# A minibinder for the Rsd/AlgQ regulator

The target was Rsd/AlgQ, the regulator of the RNA polymerase sigma(70) subunit, from Gammaproteobacteria.

Target sequence: MLAEAIIPEGVHSKALPDLVTKLYLERGTLLRRLHAIDLRPRPIAERLHQLEELCQSLVDYFALGHFEVFTALRTHRHGTRLRRLLSELDDPLADTARIAVEFNDRYGGERTRRFDQLPRDIEQLRAALVARLELEDRLLATLRA

Starting binder: DEEILRRYFRLKRRVREVAAASSSSSSSSSSSARARRRLMREYYREFFRLMQEDWEEERRRRR

Predicted structure:
Amino acid sequence: MLAEAIIPEGVHSKALPDLVTKLYLERGTLLRRLHAIDLRPRPIAERLHQLEELCQSLVDYFALGHFEVFTALRTHRHGTRLRRLLSELDDPLADTARIAVEFNDRYGGERTRRFDQLPRDIEQLRAALVARLELEDRLLATLRA
Amino acid sequence: DEEILRRYFRLKRRVREVAAASSSSSSSSSSSARARRRLMREYYREFFRLMQEDWEEERRRRR
């Protein structure tokens, strides 16, 4: 009892609207960084920096959604429809996250060896993000119903 | 459930602390900067690892 009362307000302190606002702000940062990756030749150091920032935003966005937003949706009062929908979307959401994990593994650290596959990998990531945002928007639309 | 969330928030706090140290740092060593970047990358990879653990546990509960 008391240990659970000590859980930092940061875990459950923000109302769902605040979490949704944070999600949209982080979404904007992620999309901006993704769109900034052009495929023109660039100094290696600049490209590595761009990819590092993109990957950090990728992790921030997916973690915020998974650990904070979706958790709040599952515990939302009158949320039986939301819980059912989220359960139905678990596998598609996980599929988009897997692509993000693979992208981060390839480009998020010192293991990046070649950029010849970057155009294909960026397109795959972009497609996964489009799918993810669509799934998230379906979930968030039920909050207005 | 709560254990994974506690691990997530602890990790999030550590990332913020490392980022704050970088911006206010008086350290000039390039080896220190490399170590900090390596640590940050490790923390970011751990977020995805925690997500995978959560997925696997959720799937087990559904079977």
């Amino acid at each position: 009892m008391l240990a659970e009362a000590i859980i930092p307000e940061g875990v459950h302190s923000k109302a769902l609207p605040d979490l949704v606002t944070k999600l949209y702000l982080e979404r904007g940062t992620l999309l901006r960084r993704l769109h900034a990756i052009d495929l023109r030749p660039r100094p290696i150091a600049e490209r590595l920096h761009q990819l590092e920032e993109l990957c950090q935003s990728l992790v921030d966005y997916f973690a915020l959604g998974h650990f904070e937003v979706f958790t709040a949706l599952r515990t939302h009062r009158h949320g039986t429809r939301l819980r059912r929908l989220l359960s139905e979307l678990d596998d598609p959401l996980a599929d988009t996250a897997r692509i993000a994990v693979e992208f981060n593994d390839r480009y998020g650290g010192e293991r990046t060896r070649r950029f010849d596959q970057l155009p294909r990998d960026i397109e795959q990531l972009r497609a996964a993000l489009v799918a993810r945002l669509e799934l998230e928007d379906r979930l968030l639309a039920t909050l207005r119903a | 459930d709560e254990e994974i969330l506690r691990r997530y928030f602890r990790l999030k706090r550590r990332v913020r602390e490392v980022a704050a140290a970088s911006s206010s740092s008086s350290s000039s060593s390039s080896s220190s900067a490399r170590a900090r970047r390596r640590l940050m990358r490790e923390y970011y990879r751990e977020f995805f690892r925690l997500m995978q653990e959560d997925w696997e546990e959720e799937r087990r509960r559904r079977r």

Every structure and every effect on binding described here came from computational prediction, and none was measured.

## Along the two helices

Let's begin in the binder's second helix, with p.Tyr44Lys. The tyrosine lay against the target's Gln56, Val59 and Asp60, and hydrogen-bonded to Asp60. After this change, the binder was predicted to bind more loosely, so the starting design remained the parent sequence. Lysine still touched Gln56 and Val59, but apparently found nothing to replace the ring and its hydrogen bond.

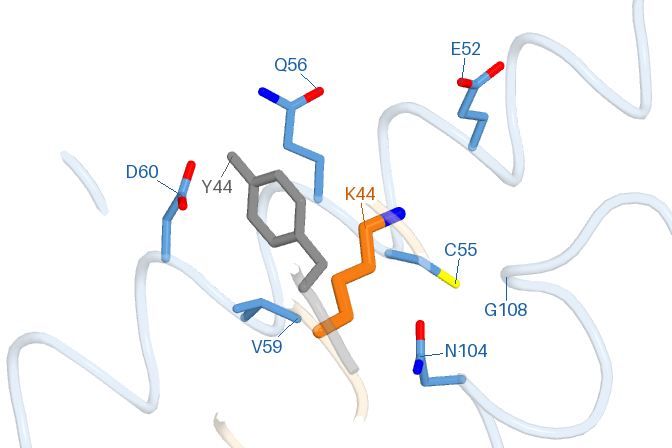
The p.Tyr44Lys change near Gln56, Val59 and Asp60, with the old side chain gray, the new one orange and target residues blue. Here and below, any dashes link polar atoms that lie close in one sampled model; the text follows the consensus of the predictions, so the two can differ.

Further along that helix came p.Asp54Gly. The aspartate rested on the target's His66 and hydrogen-bonded to it. Per the model, the change probably impaired recognition of the target, and it was dropped. Glycine made no lasting contact. Losing the bond was a plausible cause, and glycine's flexibility may also have unsettled the helix.

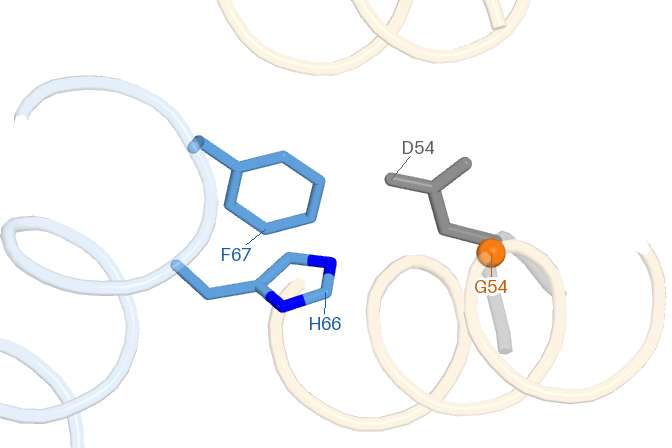
The p.Asp54Gly change beside the target's His66 and Phe67.

Over in the first helix, p.Tyr8Arg replaced a ring that touched the target's Ala63, Phe67 and Glu68, with a hydrogen bond to Glu68. Predicted affinity fell sharply, and tyrosine stayed. The model could not place this variant reliably, so there were no new contacts to interpret. One could only suspect that the ring had helped seat the helix.

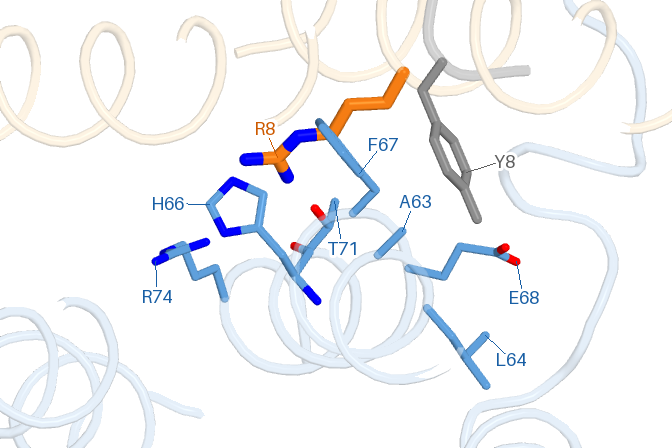
The p.Tyr8Arg variant laid onto the earlier pose, near the target's Ala63, Phe67 and Glu68.

Toward the end of the second helix, p.Glu58Arg reversed a charge. The glutamate had sat close to another acid, the target's Asp90. Against the parent sequence, this variant was predicted to be the stronger binder, and it became the new parent sequence. Relief of the repulsion from Asp90 was the likely reason, even though the arginine now lay near a like charge of its own, the target's Arg74.

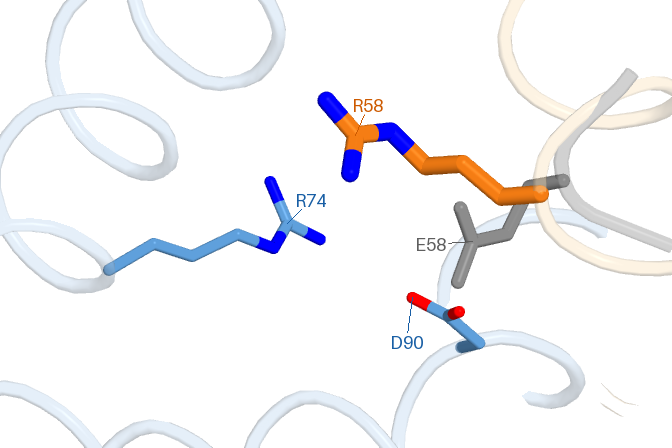
The p.Glu58Arg change with the target's Arg74 and Asp90.

What about p.Arg6Pro, in the first helix, where the arginine had no regular partner on the target? The two designs came out equivalent in predicted binding, and the change was not kept. Proline made no persistent contact either. It usually disrupts helices, so perhaps a disturbance this near the start of the chain mattered little.

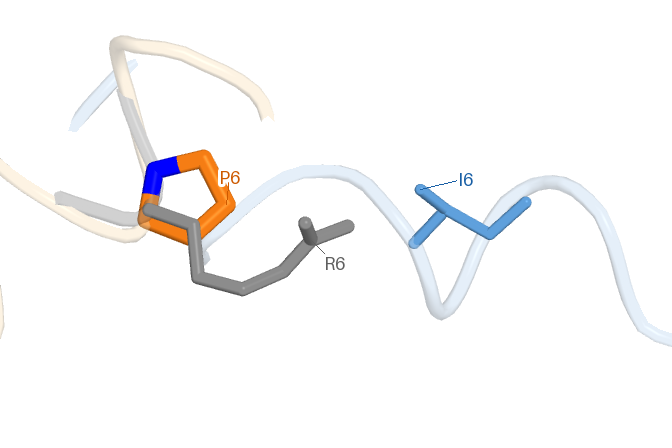
The p.Arg6Pro change with the target's Ile6.

## The middle of the second helix

Now take p.Phe48Asn. The phenylalanine nestled among the target's Leu58, Val59, Phe62, Ala100, Val101 and Asn104, a largely hydrophobic pocket. With the change applied, the grip on the target was expected to weaken greatly, so phenylalanine stayed. Asparagine touched only Val101 and Asn104, hydrogen-bonding to the latter. That bond was presumably poor compensation for leaving so much nonpolar surface uncovered.

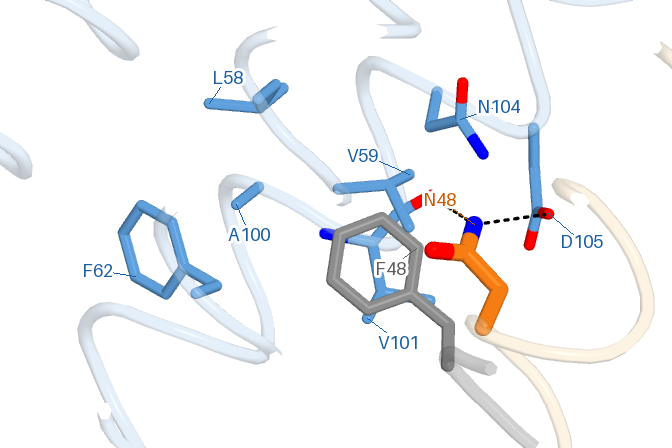
The p.Phe48Asn change among the target's Leu58, Val59, Phe62, Val101 and Asn104.

One turn away, p.Tyr44Arg again replaced the tyrosine that lay on the target's Gln56 and Val59 and bonded to Asp60. Afterward the binder was predicted to bind tighter, and this variant became the parent sequence, carrying Arg58 with it.

Arginine formed a salt bridge with the target's Glu52, lay along Cys55, Gln56 and Val59, and hydrogen-bonded to Gln56 and the backbone of Gly108. Why had lysine not done the same? Both are positive, but arginine's longer reach and flat guanidinium group probably let it engage several partners at once.

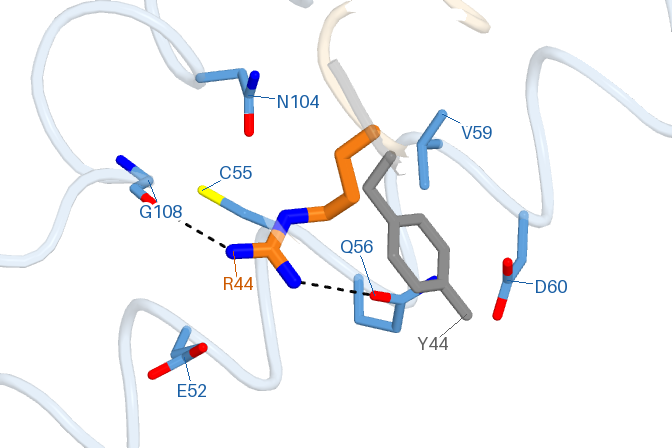
The p.Tyr44Arg change with the target's Glu52, Cys55, Gln56, Val59 and Gly108.

## The flanks of the interface

Next came p.Arg58Tyr. In the current parent sequence, this arginine leaned on the target's Arg74, despite their shared charge, and formed a salt bridge with Asp90. By the model's account, the change probably hurt recognition, and arginine was retained. Tyrosine touched Asp90 but could not pair with its charge. So the predicted order here was arginine above both an acid and a neutral ring, which suggested that positive charge itself helped.

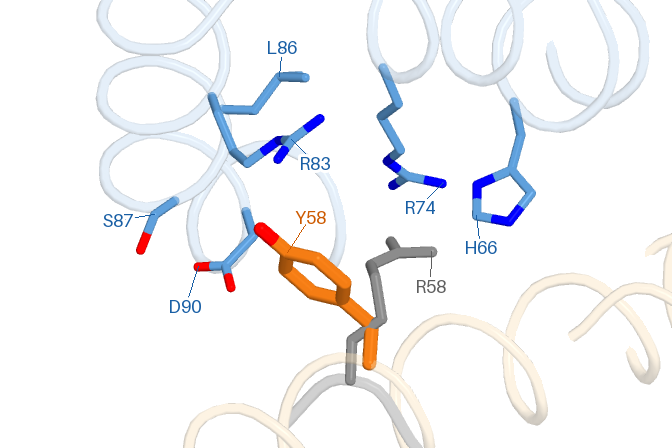
The p.Arg58Tyr change near the target's Arg74 and Asp90.

Back in the first helix, p.Leu5Gln replaced a leucine that rested against the target's Phe67. Predicted affinity was maintained, and the parent sequence stood. Glutamine hydrogen-bonded to the backbone of Phe67 and to Thr71, which might have been an even trade of nonpolar contact for polar bonds.

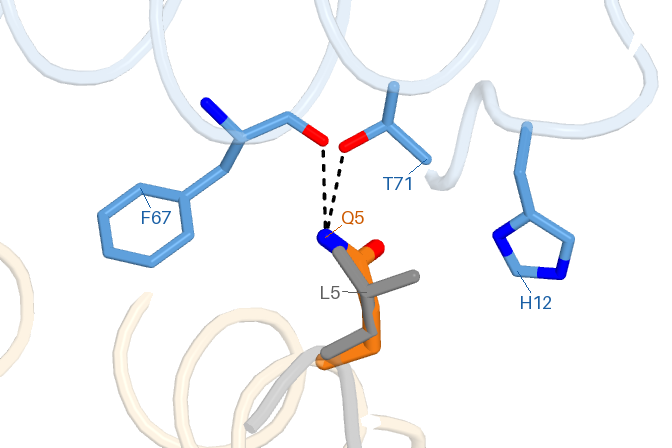
The p.Leu5Gln change beside the target's Phe67 and Thr71.

With p.Leu5Ser, the same leucine on the target's Phe67 gave way to something much smaller. This variant was modelled as about as good a binder as the parent sequence, and it was not adopted. Serine had no stable contact with the target at all. That pointed to a simpler reading of both variants: position 5 likely contributed little, whatever it touched.

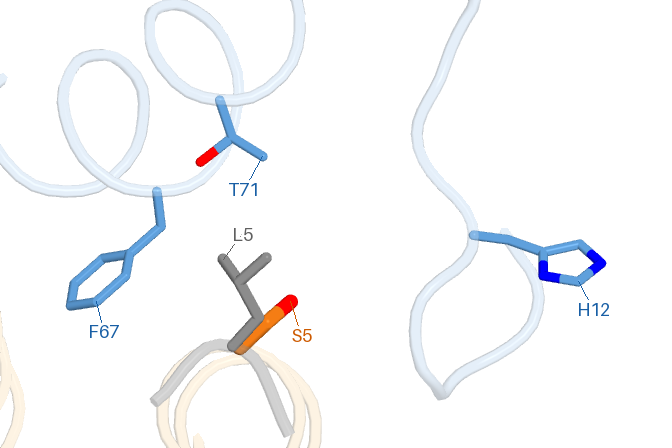
The p.Leu5Ser change near the target's Phe67 and Thr71.

## The pocket and its rim

The change p.Phe48His put a different ring in place of the one held among the target's Leu58, Val59, Phe62, Ala100, Val101 and Asn104. Predicted binding was far weaker than for the parent sequence, and the variant was discarded.

Histidine touched Val101 and hydrogen-bonded to the target's Asp105. The binder also shifted, and its Met51 lost contact with the target's Phe62 and Ala63. Like asparagine, histidine found a polar partner and left most of the pocket unfilled. The site seemed to need real hydrophobic bulk, which a smaller, polar ring could not supply.

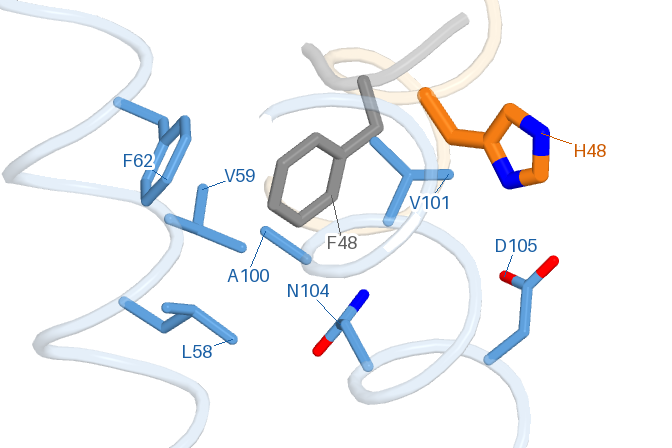
The p.Phe48His change with the target's Val59, Phe62, Val101 and Asp105.

Then p.Arg44Thr shortened the side chain that linked the target's Glu52, Cys55, Gln56, Val59 and Gly108. Under this change, the interaction was expected to weaken, so arginine stayed. Threonine kept a hydrogen bond to Gln56 and a contact with Val59, but seemed too short for the rest. Notice that neither threonine nor lysine engaged Glu52 or Gly108.

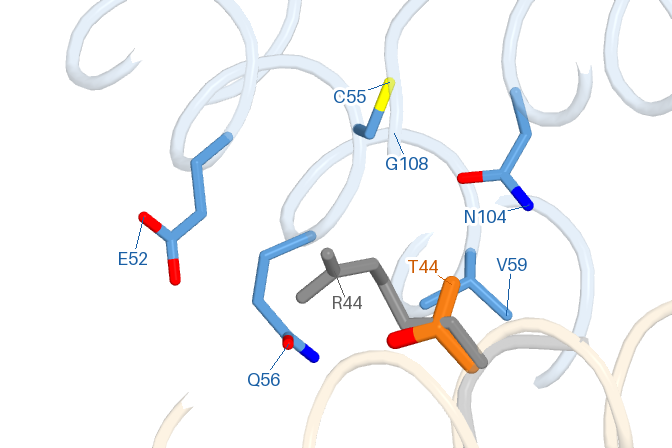
The p.Arg44Thr change with the target's Glu52, Gln56, Val59 and Gly108.

A turn beyond Phe48 in the binder, p.Gln52Met replaced a glutamine that touched the target's Val101. The binder was then predicted to bind as before, and the change was not carried forward. Methionine kept that contact and also reached the target's Arg98. Extra nonpolar surface apparently earned little on the pocket's rim.

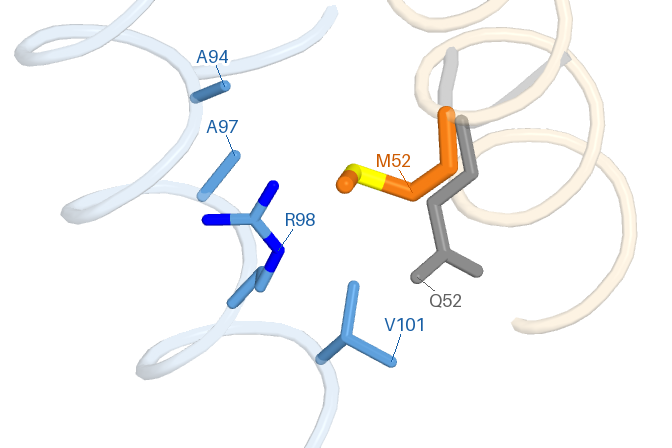
The p.Gln52Met change near the target's Arg98 and Val101.

## Around the target's Glu68 and Glu110

The change p.Tyr8Arg came up again, now in a parent sequence containing Arg44 and Arg58. Here the tyrosine lay on the target's Phe67 and Glu68 and hydrogen-bonded to Glu68. According to the model, recognition was probably badly impaired, and tyrosine was kept.

This time there were contacts to examine. Arginine touched both residues and even formed a salt bridge with Glu68. Yet the binder's Leu5 came away from Phe67, and its Phe9 from Glu68. The rigid ring may have positioned the whole helix in a way that a flexible side chain could not.

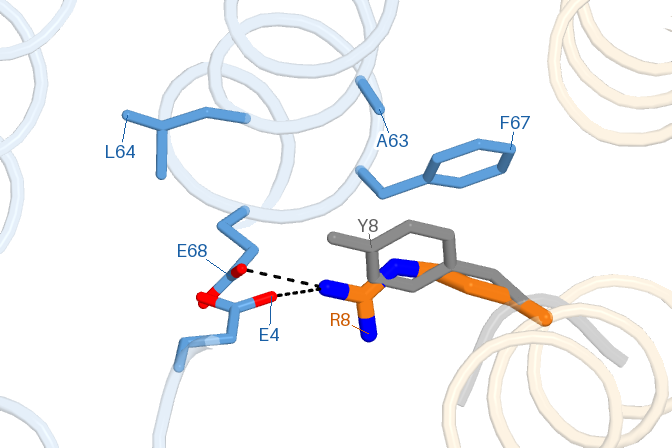
The p.Tyr8Arg change beside the target's Phe67 and Glu68.

Early in the second helix, p.Arg41Ala removed an arginine that formed salt bridges with the target's Glu52 and Glu110 and lay against the loop at Gly109. Computed affinity held steady, and the parent sequence was unchanged. Alanine only grazed Gly108 and Gly109, and the binder's Arg44 lost its own bridge to Glu52. These charge pairs were perhaps too exposed to water to add much.

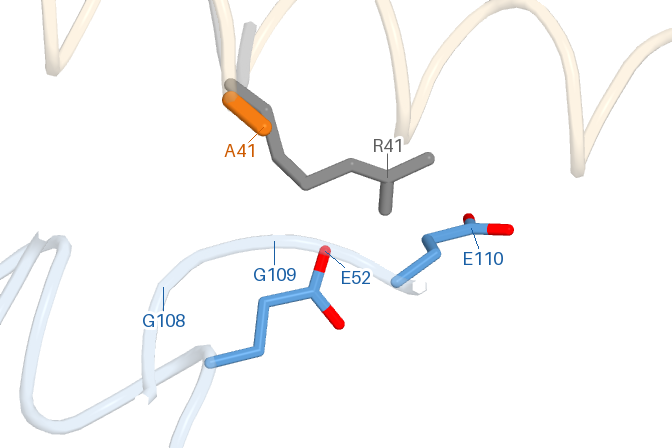
The p.Arg41Ala change with the target's Glu52, Gly109 and Glu110.

Nearby, p.Arg45Ser replaced an arginine that only brushed the target's Asn104. The variant was predicted to bind about as well as the parent sequence, and it was set aside. Serine's contact was just as faint, while the binder's Arg41 and Arg44 both lost their bridges to the target's Glu52. So the advantage of Arg44 probably lay more in its packing and hydrogen bonds than in that bridge.

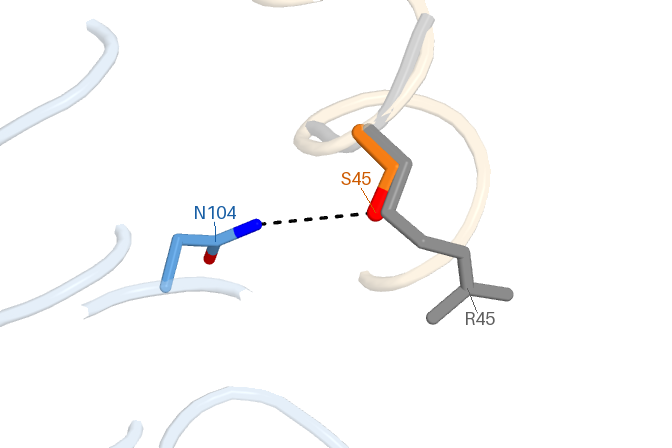
The p.Arg45Ser change beside the target's Asn104.

With p.Tyr8Glu, an acid replaced the ring that lay on the target's Phe67 and bonded to Glu68. Set against the parent sequence, predicted binding was much weaker, and tyrosine stayed. Glutamate touched only Phe67, and the binder's Leu5 and Phe9 lost the same contacts as with arginine. Repulsion from Glu68 may have contributed, but since both charges fared so poorly, the missing ring was the likelier common cause.

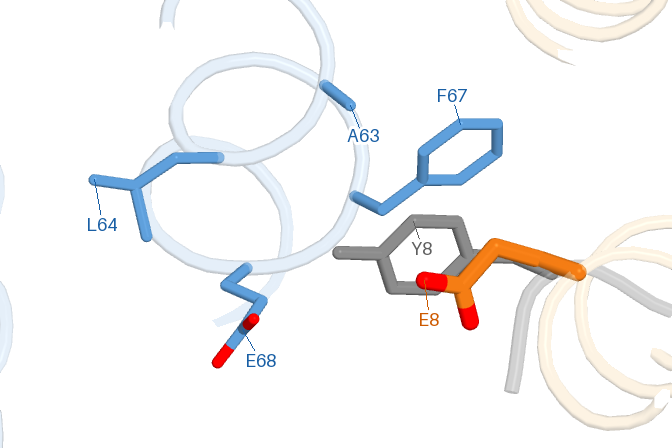
The p.Tyr8Glu change near the target's Phe67 and Glu68.

## Beside the target's Asp90 and Asp91

At the tip of the second helix, p.Arg62His replaced an arginine that formed salt bridges with the target's Asp90 and Asp91. With this change in place, binding was expected to persist unchanged, and the parent sequence was retained. Histidine merely skimmed Ser87 and Asp90. Helix ends often fray, which might explain why those bridges counted for so little.

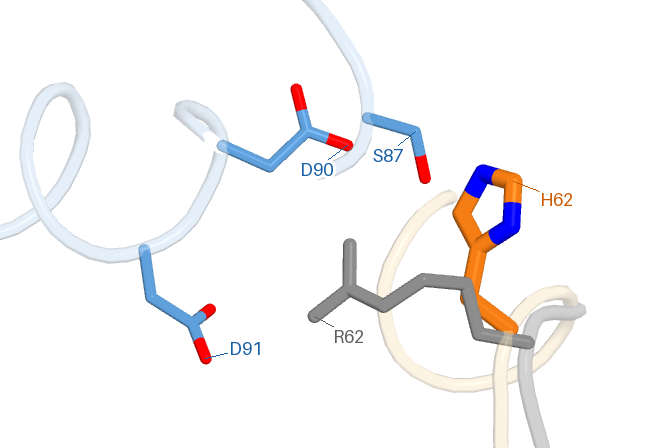
The p.Arg62His change with the target's Ser87, Asp90 and Asp91.

## What the target asks of a binder

The best design overall was p.Tyr44Arg/p.Glu58Arg. It was predicted to bind far better than the starting design, with a confidently modelled interface.

Final binder: DEEILRRYFRLKRRVREVAAASSSSSSSSSSSARARRRLMREYRREFFRLMQEDWEERRRRRR

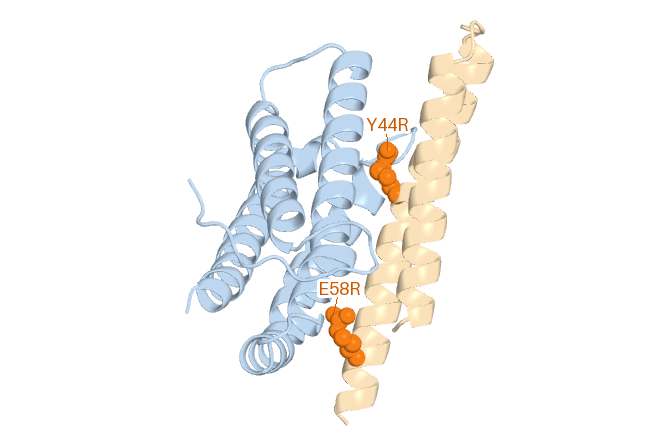
The whole final complex, with the target pale blue, the binder pale orange and the p.Tyr44Arg/p.Glu58Arg side chains as orange spheres.

So what did the predictions favor? Above all, two aromatic anchors on the binder: Phe48 in the target's hydrophobic pocket around Val59, Phe62 and Val101, and Tyr8 against the target's Phe67 and Glu68.

Around those anchors, they favored arginine at binder position 44, long enough to lie along the target's Gln56 and bond to the Gly108 backbone. They also favored arginine at position 58, facing the target's Asp90, and keeping Asp54 to bond with the target's His66. Binder positions 5, 6, 41, 45, 52 and 62 tolerated the changes tried, one at a time, even where salt bridges disappeared.

The predictions argued against small polar residues at position 48, charged replacements for Tyr8, lysine or threonine at 44, glycine at 54, and an acid or a neutral ring at 58. In these models, a new hydrogen bond or salt bridge never made up for the loss of either aromatic anchor.